# Side-chain replacements in a nanobody against a PqqD family protein

The target was a PqqD family protein from unclassified Theionarchaea.

Target sequence: MIPERREDVICREEEFGAIIFDPEAGRMHKINKTGLFIWNLCDGKTDVDAIAETLAESEEESSAPVKDAVKAFLKDMNERKLIRWH

Starting nanobody sequence: EVQLVESGGGLVQPGGSLRLSCAASGFTFFLFDMSWVRQAPGKGLEWVATIQGLDDETDYVDSVKGRFTISRDNAKKSLYLQMNSLRAEDTAVYYCAKISPLGLGIDSRGQGTLVTVSS

Predicted starting complex, target first:
Amino acid sequence: MIPERREDVICREEEFGAIIFDPEAGRMHKINKTGLFIWNLCDGKTDVDAIAETLAESEEESSAPVKDAVKAFLKDMNERKLIRWH
Amino acid sequence: EVQLVESGGGLVQPGGSLRLSCAASGFTFFLFDMSWVRQAPGKGLEWVATIQGLDDETDYVDSVKGRFTISRDNAKKSLYLQMNSLRAEDTAVYYCAKISPLGLGIDSRGQGTLVTVSS
């Protein structure tokens, strides 16, 4: 499963992370810096395992429990229609 | 199961200090921003401080800046609040809170630890 950001959403970085604006729904979504890190890897080319591995490597953690957290975040993003799956 | 267990509360005189601890389990601690929130008797919840998971950046409500320090130890999966120069208005139950990466609301909180600042 490979996540890809919608091209029409607008992401503004903030000190806490970012705000994602969905112009179709007229909604704003706050994400923290962990969320922004994952969001930036949702490029339609990087699968969930690779995202989790990249995040775990940056913090010297094992990737298995990180994968579960990444999946949960991406499921929430998908339910808000901010990404799509390939 | 997510568990958050606060400790370190007690009775202290004005001007005194306390250090609160929170032991976290059941989630990948370093991925989540963590906050302290408090509830004074008969009042609603008040946000006190937040520390970010990835870069340990901190933010505080104005009333505690310069007096309180939030910190974390990701290896021990623990969150701390060092409270100095305590005032009567700091009297509250203090809660450790896990912050959602999306929406930035409280996902989970512990049962709290009581801080009483009284002469």

All structures and outcomes described here were computed, and none came from measurement.

## 1. Position 101

The first mutant had isoleucine in place of Pro101 in CDR3, and its predicted binding was far stronger than that of the starting design. Isoleucine kept proline's backbone hydrogen bond with target Asn32 and its packing against Phe73, and added packing against target Asn32 and Thr34. Fuller nonpolar contact probably outweighed the loss of the hydrogen bond from binder Asp33 to target Asn32. This mutant became the reference, the design on which further replacements were made.

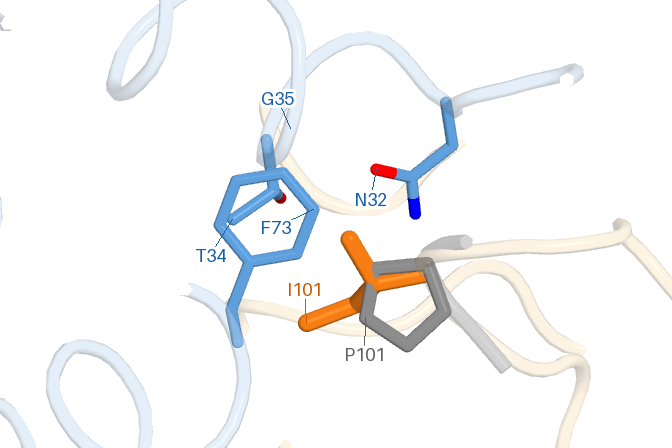
Isoleucine (orange) in place of Pro101 (gray), with target Asn32, Thr34, Gly35 and Phe73 in blue. Dashes in these pictures mark polar contacts in a single prediction; the text counts only contacts that most of the models share.

## 2. Positions 54 and 101

With histidine in place of Leu54 in CDR2 and serine in place of Ile101, the mutant scored far below the reference. Leu54 had rested against target Lys33 and Thr34, so two aliphatic contact residues were removed at once. The complex could not be modelled reliably, leaving the new contacts unknown. Neither replacement was kept.

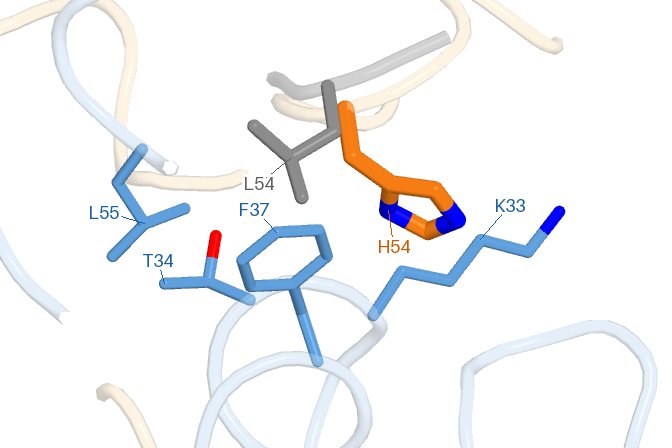
Histidine in place of Leu54, overlaid on the reference pose near target Lys33 and Thr34.

## 3. Position 101

Serine in place of Ile101, this time alone, made predicted affinity fall sharply. Serine still touched target Phe73 and hydrogen-bonded to Asp76, but lost the packing against Asn32 and Thr34 and the backbone bond with Asn32. Binder Gly103 and Gln52 also lost their hydrogen bonds to the target, although Asp33 regained its own. A small polar side chain apparently could not keep CDR3 seated, and isoleucine stayed.

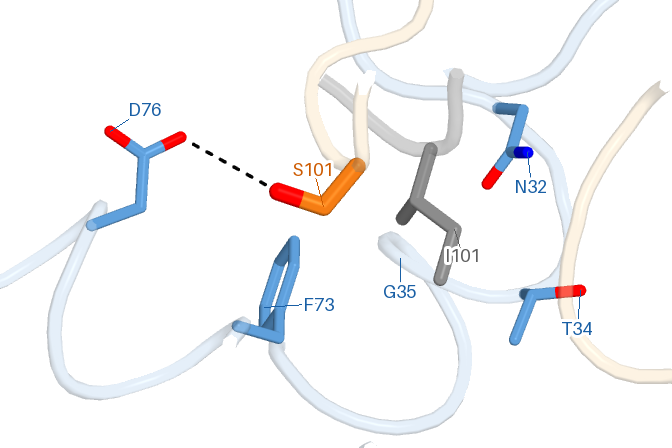
Serine in place of Ile101, with target Asn32, Thr34, Phe73 and Asp76.

## 4. Positions 57 and 101

Lysine in place of Glu57 in CDR2, together with histidine in place of Ile101, gave far weaker predicted binding. No dependable pose emerged. Glu57 had formed a salt bridge with target Lys33, so the charge reversal may have caused repulsion, while histidine may have fitted poorly where isoleucine had packed. The effects could not be separated, and the reference stood.

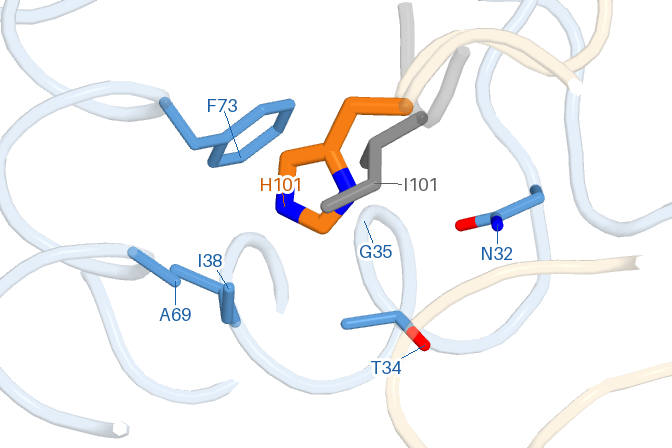
Histidine in place of Ile101, overlaid on the reference pose near target Asn32, Thr34 and Phe73.

## 5. Positions 103 and 105

This CDR3 mutant carried aspartate in place of Gly103 and glutamate in place of Gly105, and predicted affinity rose. Asp103 preserved the backbone hydrogen bond with target Lys30, a strand residue, and added a salt bridge to Arg80 on a target helix. Position 105 made no lasting contact before or after. The bridge was the likeliest explanation, though neither replacement was tested alone. Both entered the reference.

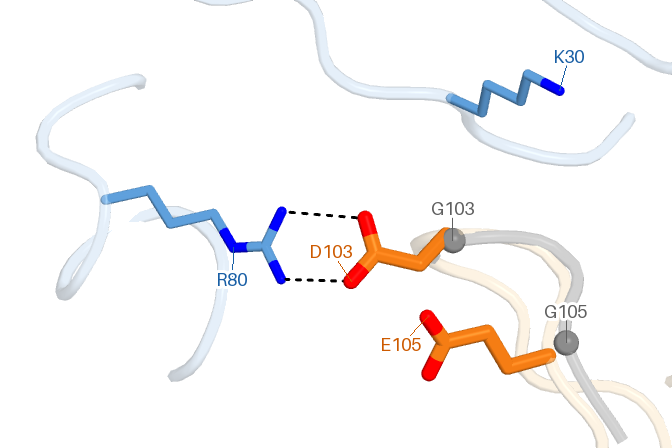
Aspartate in place of Gly103 and glutamate in place of Gly105, with target Lys30 and Arg80.

## 6. Positions 101 and 102

A mutant with serine in place of Ile101 and glutamine in place of Leu102 scored far below the reference and was set aside. Ser101 retained only the backbone bond with target Asn32. Leu102 had lain against target Phe73, Met77 and Arg80, whereas glutamine met Phe73 and Asp76, and binder Asp103 lost its salt bridge. Because serine alone had already been very costly, glutamine's share was uncertain.

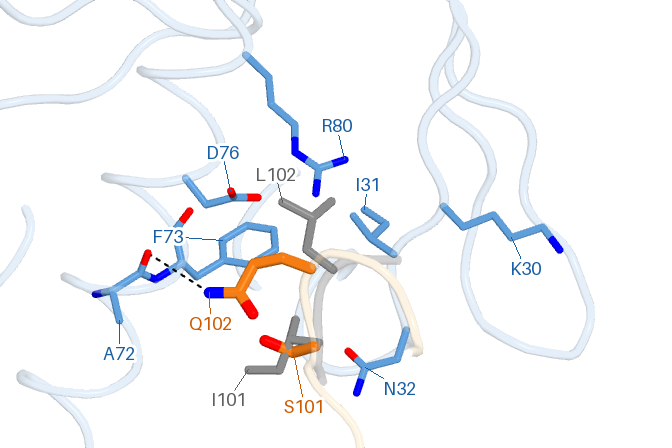
Glutamine in place of Leu102 and serine in place of Ile101, with target Asn32, Phe73, Asp76 and Arg80.

## 7. Positions 30 and 53

With lysine in place of Phe30 in CDR1 and alanine in place of Gly53 in CDR2, predicted binding was stronger. Phenylalanine had packed against target Glu59, Glu61 and Val66. Lysine concentrated on Glu59, forming a salt bridge and a hydrogen bond to its backbone. Alanine grazed target Asn32, Lys33 and Thr34, where glycine had made no steady contact.

Nearby, binder Asp33 gained a hydrogen bond to target Asn32 and binder Leu54 reached Glu59, while binder Gln52 lost contact with target Lys33. Charge pairing, a closer CDR2 fit or both could have contributed. Both replacements were carried forward.

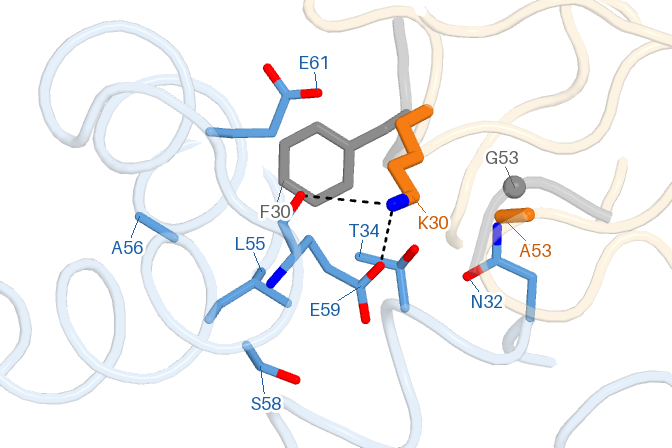
Lysine in place of Phe30 and alanine in place of Gly53, with target Asn32, Thr34, Glu59 and Glu61.

## 8. Positions 52 and 102

Tyrosine in place of Gln52 and valine in place of Leu102 left predicted affinity about the same. Tyrosine traded a hydrogen bond to the backbone of target Glu15 for packing against Phe16 and Lys33. Valine kept target Phe73, Asp76 and Met77, losing Arg80 but gaining Ile31. The replacements were either both tolerated or mutually offsetting, and the reference was unchanged.

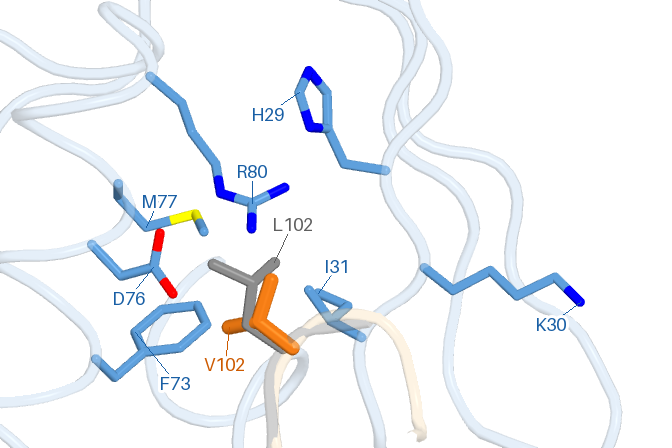
Valine in place of Leu102, with target Ile31, Phe73, Asp76 and Met77.

## 9. Positions 55 and 102

When glutamate in place of Asp55 was paired with tyrosine in place of Leu102, predicted affinity fell. Glutamate maintained the salt bridge with target Lys33 but no longer packed against it. Tyrosine hydrogen-bonded to target His29 and Arg80 but gave up Phe73, and the bridge from binder Asp103 to Arg80 disappeared. The large ring may have disturbed that pairing. Neither replacement was adopted.

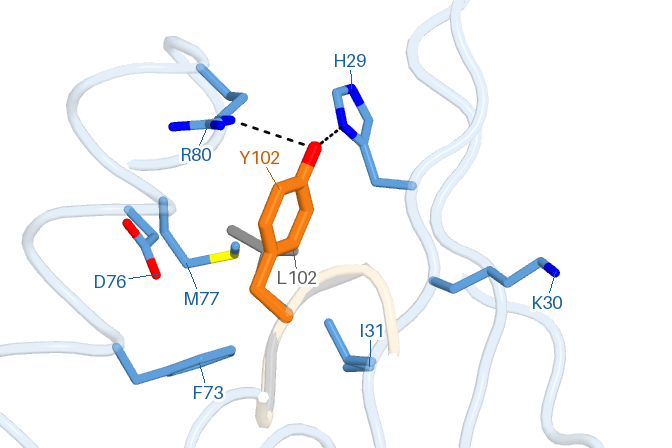
Tyrosine in place of Leu102, with target His29, Phe73 and Arg80.

## 10. Positions 54 and 103

The mutant with glutamine in place of Leu54 and asparagine in place of Asp103 scored below the reference, which was retained. Gln54 exchanged packing against target Thr34 and Glu59 for hydrogen bonds. Asn103 kept the backbone bond with target Lys30 and bonded to His29 but, being neutral, lost the salt bridge with Arg80. The added hydrogen bonds seemingly did not repay the lost charge pair and nonpolar contact.

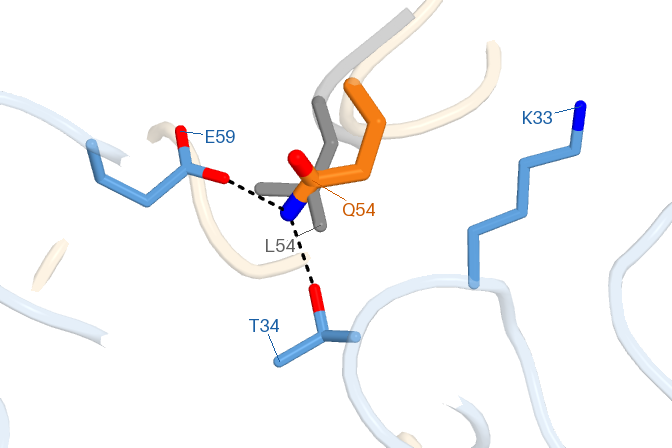
Glutamine in place of Leu54, with target Lys33, Thr34 and Glu59.

## 11. Positions 52 and 54

Arginine in place of Gln52 and tyrosine in place of Leu54 made predicted binding weaker. Arginine lay against target Phe16 and lost the bond to the Glu15 backbone. Tyrosine kept leucine's packing partners and added a hydrogen bond to target Thr34, while binder Asp33 lost its bond to Asn32. The contacts gave no clear cause, although positive charge near target Lys33 may have been unfavorable. The pair was dropped.

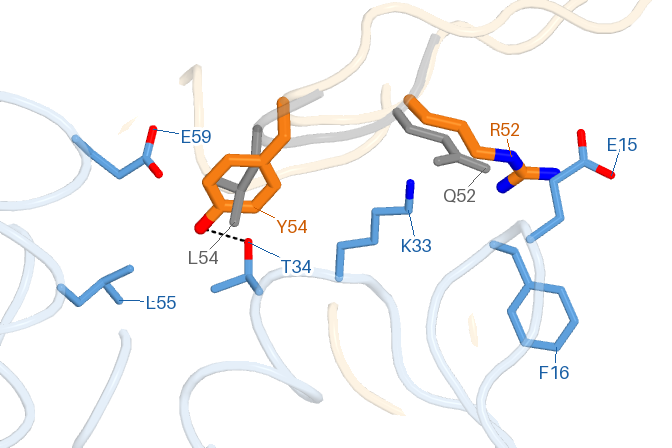
Tyrosine in place of Leu54 and arginine in place of Gln52, with target Glu15, Phe16, Lys33 and Thr34.

## 12. Positions 31 and 53

With isoleucine in place of Leu31 in CDR1 and leucine in place of Ala53, predicted affinity fell steeply. Binder Ile31 held on to target Thr34 and touched Glu59, but lost Leu55, Val66 and a backbone bond to Asn32. Leu53 pressed against target Asn32, Lys33 and Thr34, and binder Asp33 and Gln52 lost their hydrogen bonds. Poorer hydrophobic fit at 31 or crowding at 53 could have been responsible. Neither was kept.

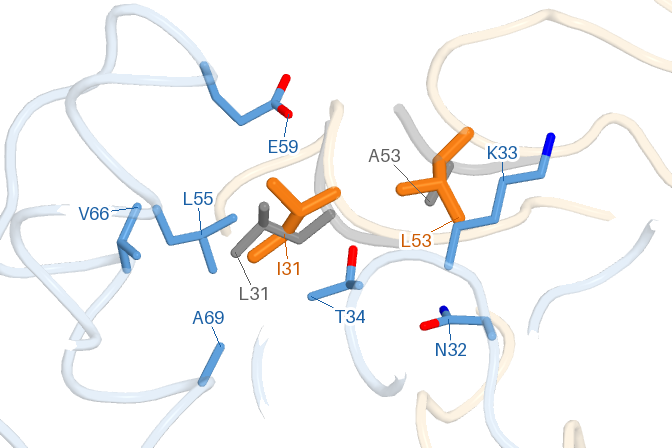
Isoleucine in place of Leu31 and leucine in place of Ala53, with target Asn32, Thr34, Leu55 and Val66.

## 13. Positions 54 and 103

Histidine in place of Leu54, combined with tyrosine in place of Asp103, scored far below the reference. Histidine kept leucine's partners and added hydrogen bonds to target Thr34 and Glu59. Tyrosine retained the backbone bond and hydrogen-bonded to target His29 and Arg80, but the salt bridge was gone. As in mutant 10, lost charge or the cost of burying polar groups may have outweighed the new bonds. The reference stood.

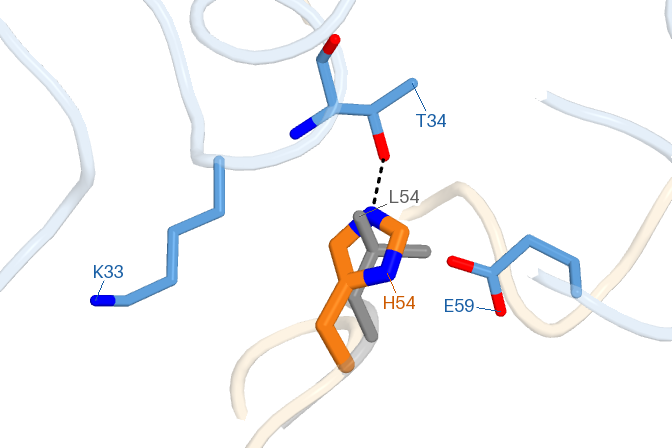
Histidine in place of Leu54, with target Lys33, Thr34 and Glu59.

## 14. Positions 102 and 103

For valine in place of Leu102 with tryptophan in place of Asp103, predicted binding was far weaker, and the mutant was discarded. Its placement on the target was too uncertain to assign contacts. Valine had appeared in mutant 8 without net cost, which pointed tentatively to tryptophan, a bulky residue unable to form aspartate's salt bridge with target Arg80.

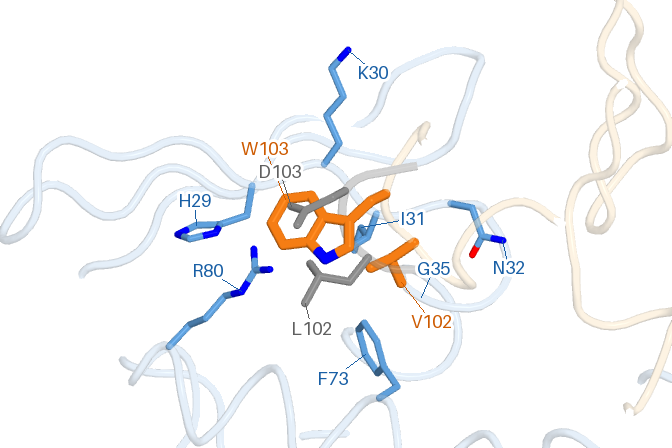
Valine in place of Leu102 and tryptophan in place of Asp103, overlaid on the reference pose near target His29, Lys30, Phe73 and Arg80.

## 15. Position 102

Isoleucine in place of Leu102 scored about level with the reference. Both isomers packed against target Phe73, Asp76, Met77 and Arg80, suggesting that this helical surface accepted a medium-sized aliphatic side chain with either branching pattern. Leucine was retained.

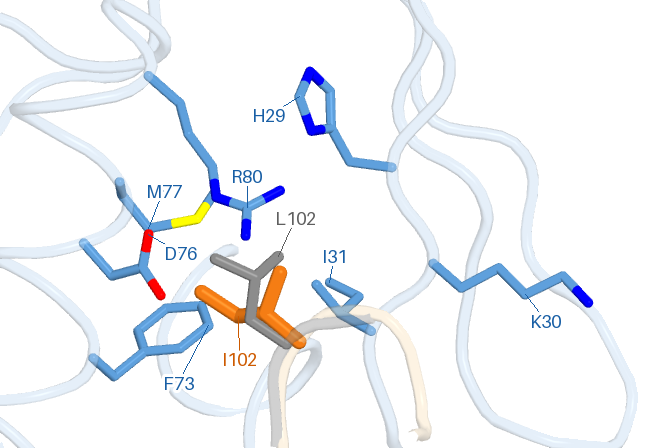
Isoleucine in place of Leu102, with target Phe73, Asp76, Met77 and Arg80.

## 16. Position 102

With tryptophan in place of Leu102 as the only replacement, predicted affinity fell. The indole kept all of leucine's partners and also reached target His29, Ile31 and Leu82. Binder Asp103 gained a hydrogen bond to target His29, but binder Asp33 lost its bond to Asn32, and binder Asp55 its packing against target Lys33. The broader contact may have come at the price of shifting the rest of the interface. Leucine again stayed.

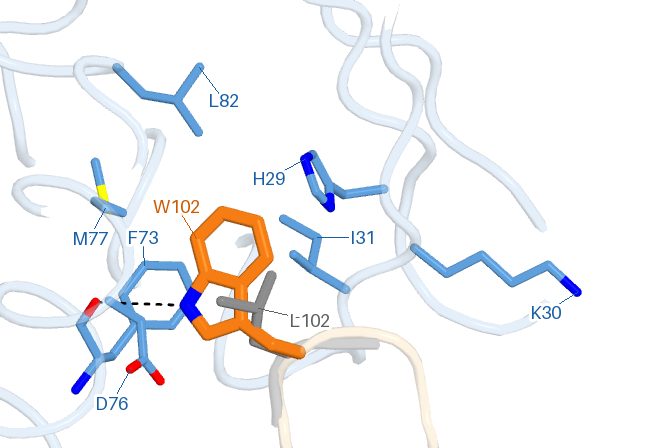
Tryptophan in place of Leu102, with target His29, Ile31, Phe73, Met77 and Leu82.

## 17. Positions 54 and 102

Asparagine in place of Leu54 and phenylalanine in place of Leu102 gave weaker predicted binding. Asparagine only brushed the target residues that leucine had packed against, while phenylalanine added contact with target His29 and Leu82. Binder Lys30 moved its salt bridge from target Glu59 to Glu61. Looser CDR2 packing and excess bulk at 102 were both plausible causes, and neither replacement was carried forward.

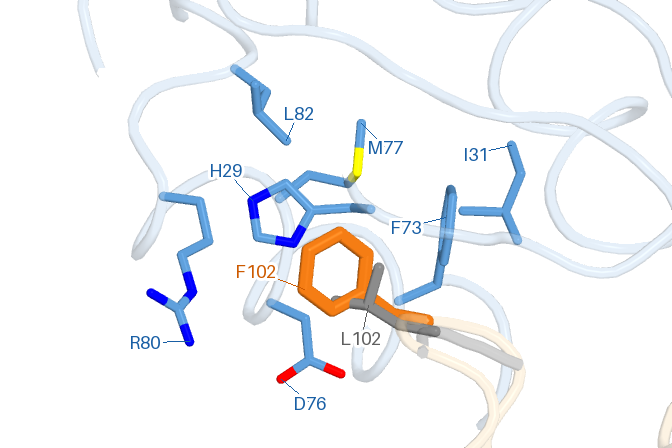
Phenylalanine in place of Leu102, with target His29, Phe73, Met77 and Leu82.

## 18. Positions 28 and 30

Proline in place of Thr28 and phenylalanine in place of binder Lys30 left predicted binding essentially unchanged. Proline packed against target Pro65 and Val66, whereas threonine had touched Glu61. Phenylalanine exchanged lysine's polar bonds for packing against target Leu55, Glu59, Glu61 and Val66. Lysine was therefore dispensable in this setting, perhaps because nonpolar contact compensated. The reference was kept.

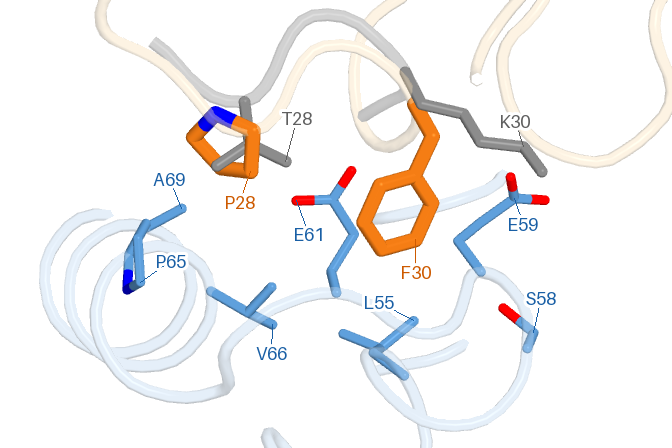
Phenylalanine in place of binder Lys30 and proline in place of Thr28, with target Leu55, Glu59, Pro65 and Val66.

## The best design and the target's preferences

Mutant 7 was the best design overall and scored far above the start, from which it differed by Lys30, Ala53, Ile101, Asp103 and Glu105. Its interface was modelled with confidence.

Final nanobody sequence: EVQLVESGGGLVQPGGSLRLSCAASGFTFKLFDMSWVRQAPGKGLEWVATIQALDDETDYVDSVKGRFTISRDNAKKSLYLQMNSLRAEDTAVYYCAKISILDLEIDSRGQGTLVTVSS

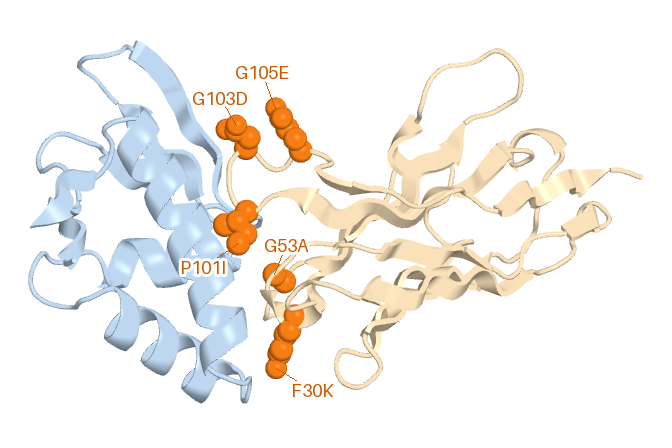
The whole final complex, with the target in pale blue, the binder in pale orange and the side chains that differ from the start as orange spheres.

The predictions favored a CDR3 that bonded through its backbone to target Lys30 and Asn32 and laid aliphatic side chains against the helix bearing Phe73. The clearest preference was for isoleucine at binder position 101, over both proline and serine. Position 102 suited leucine or isoleucine, and possibly valine. Aspartate was favored at 103, opposite target Arg80, although that evidence came only from paired replacements. Binder Leu104, never varied, covered target Phe16 and Lys30 through Asn32.

In the other loops, the favored binder had Leu31 against target Leu55 and Val66, a small residue at 53, leucine at 54 and an acidic residue at 55 facing target Lys33. Binder positions 30 and 52 appeared more permissive, accepting polar or aromatic residues in some combinations.

The predictions disfavored serine at 101 and tryptophan at 102 as single replacements. With less certainty, paired replacements also argued against other aromatic rings at 102, polar residues at 54, bulk at 53, loss of the charge at 103 and positive charge near target Lys33. Extra contacts alone were a poor guide, since several mutants gained hydrogen bonds or packing partners while their predicted affinity fell.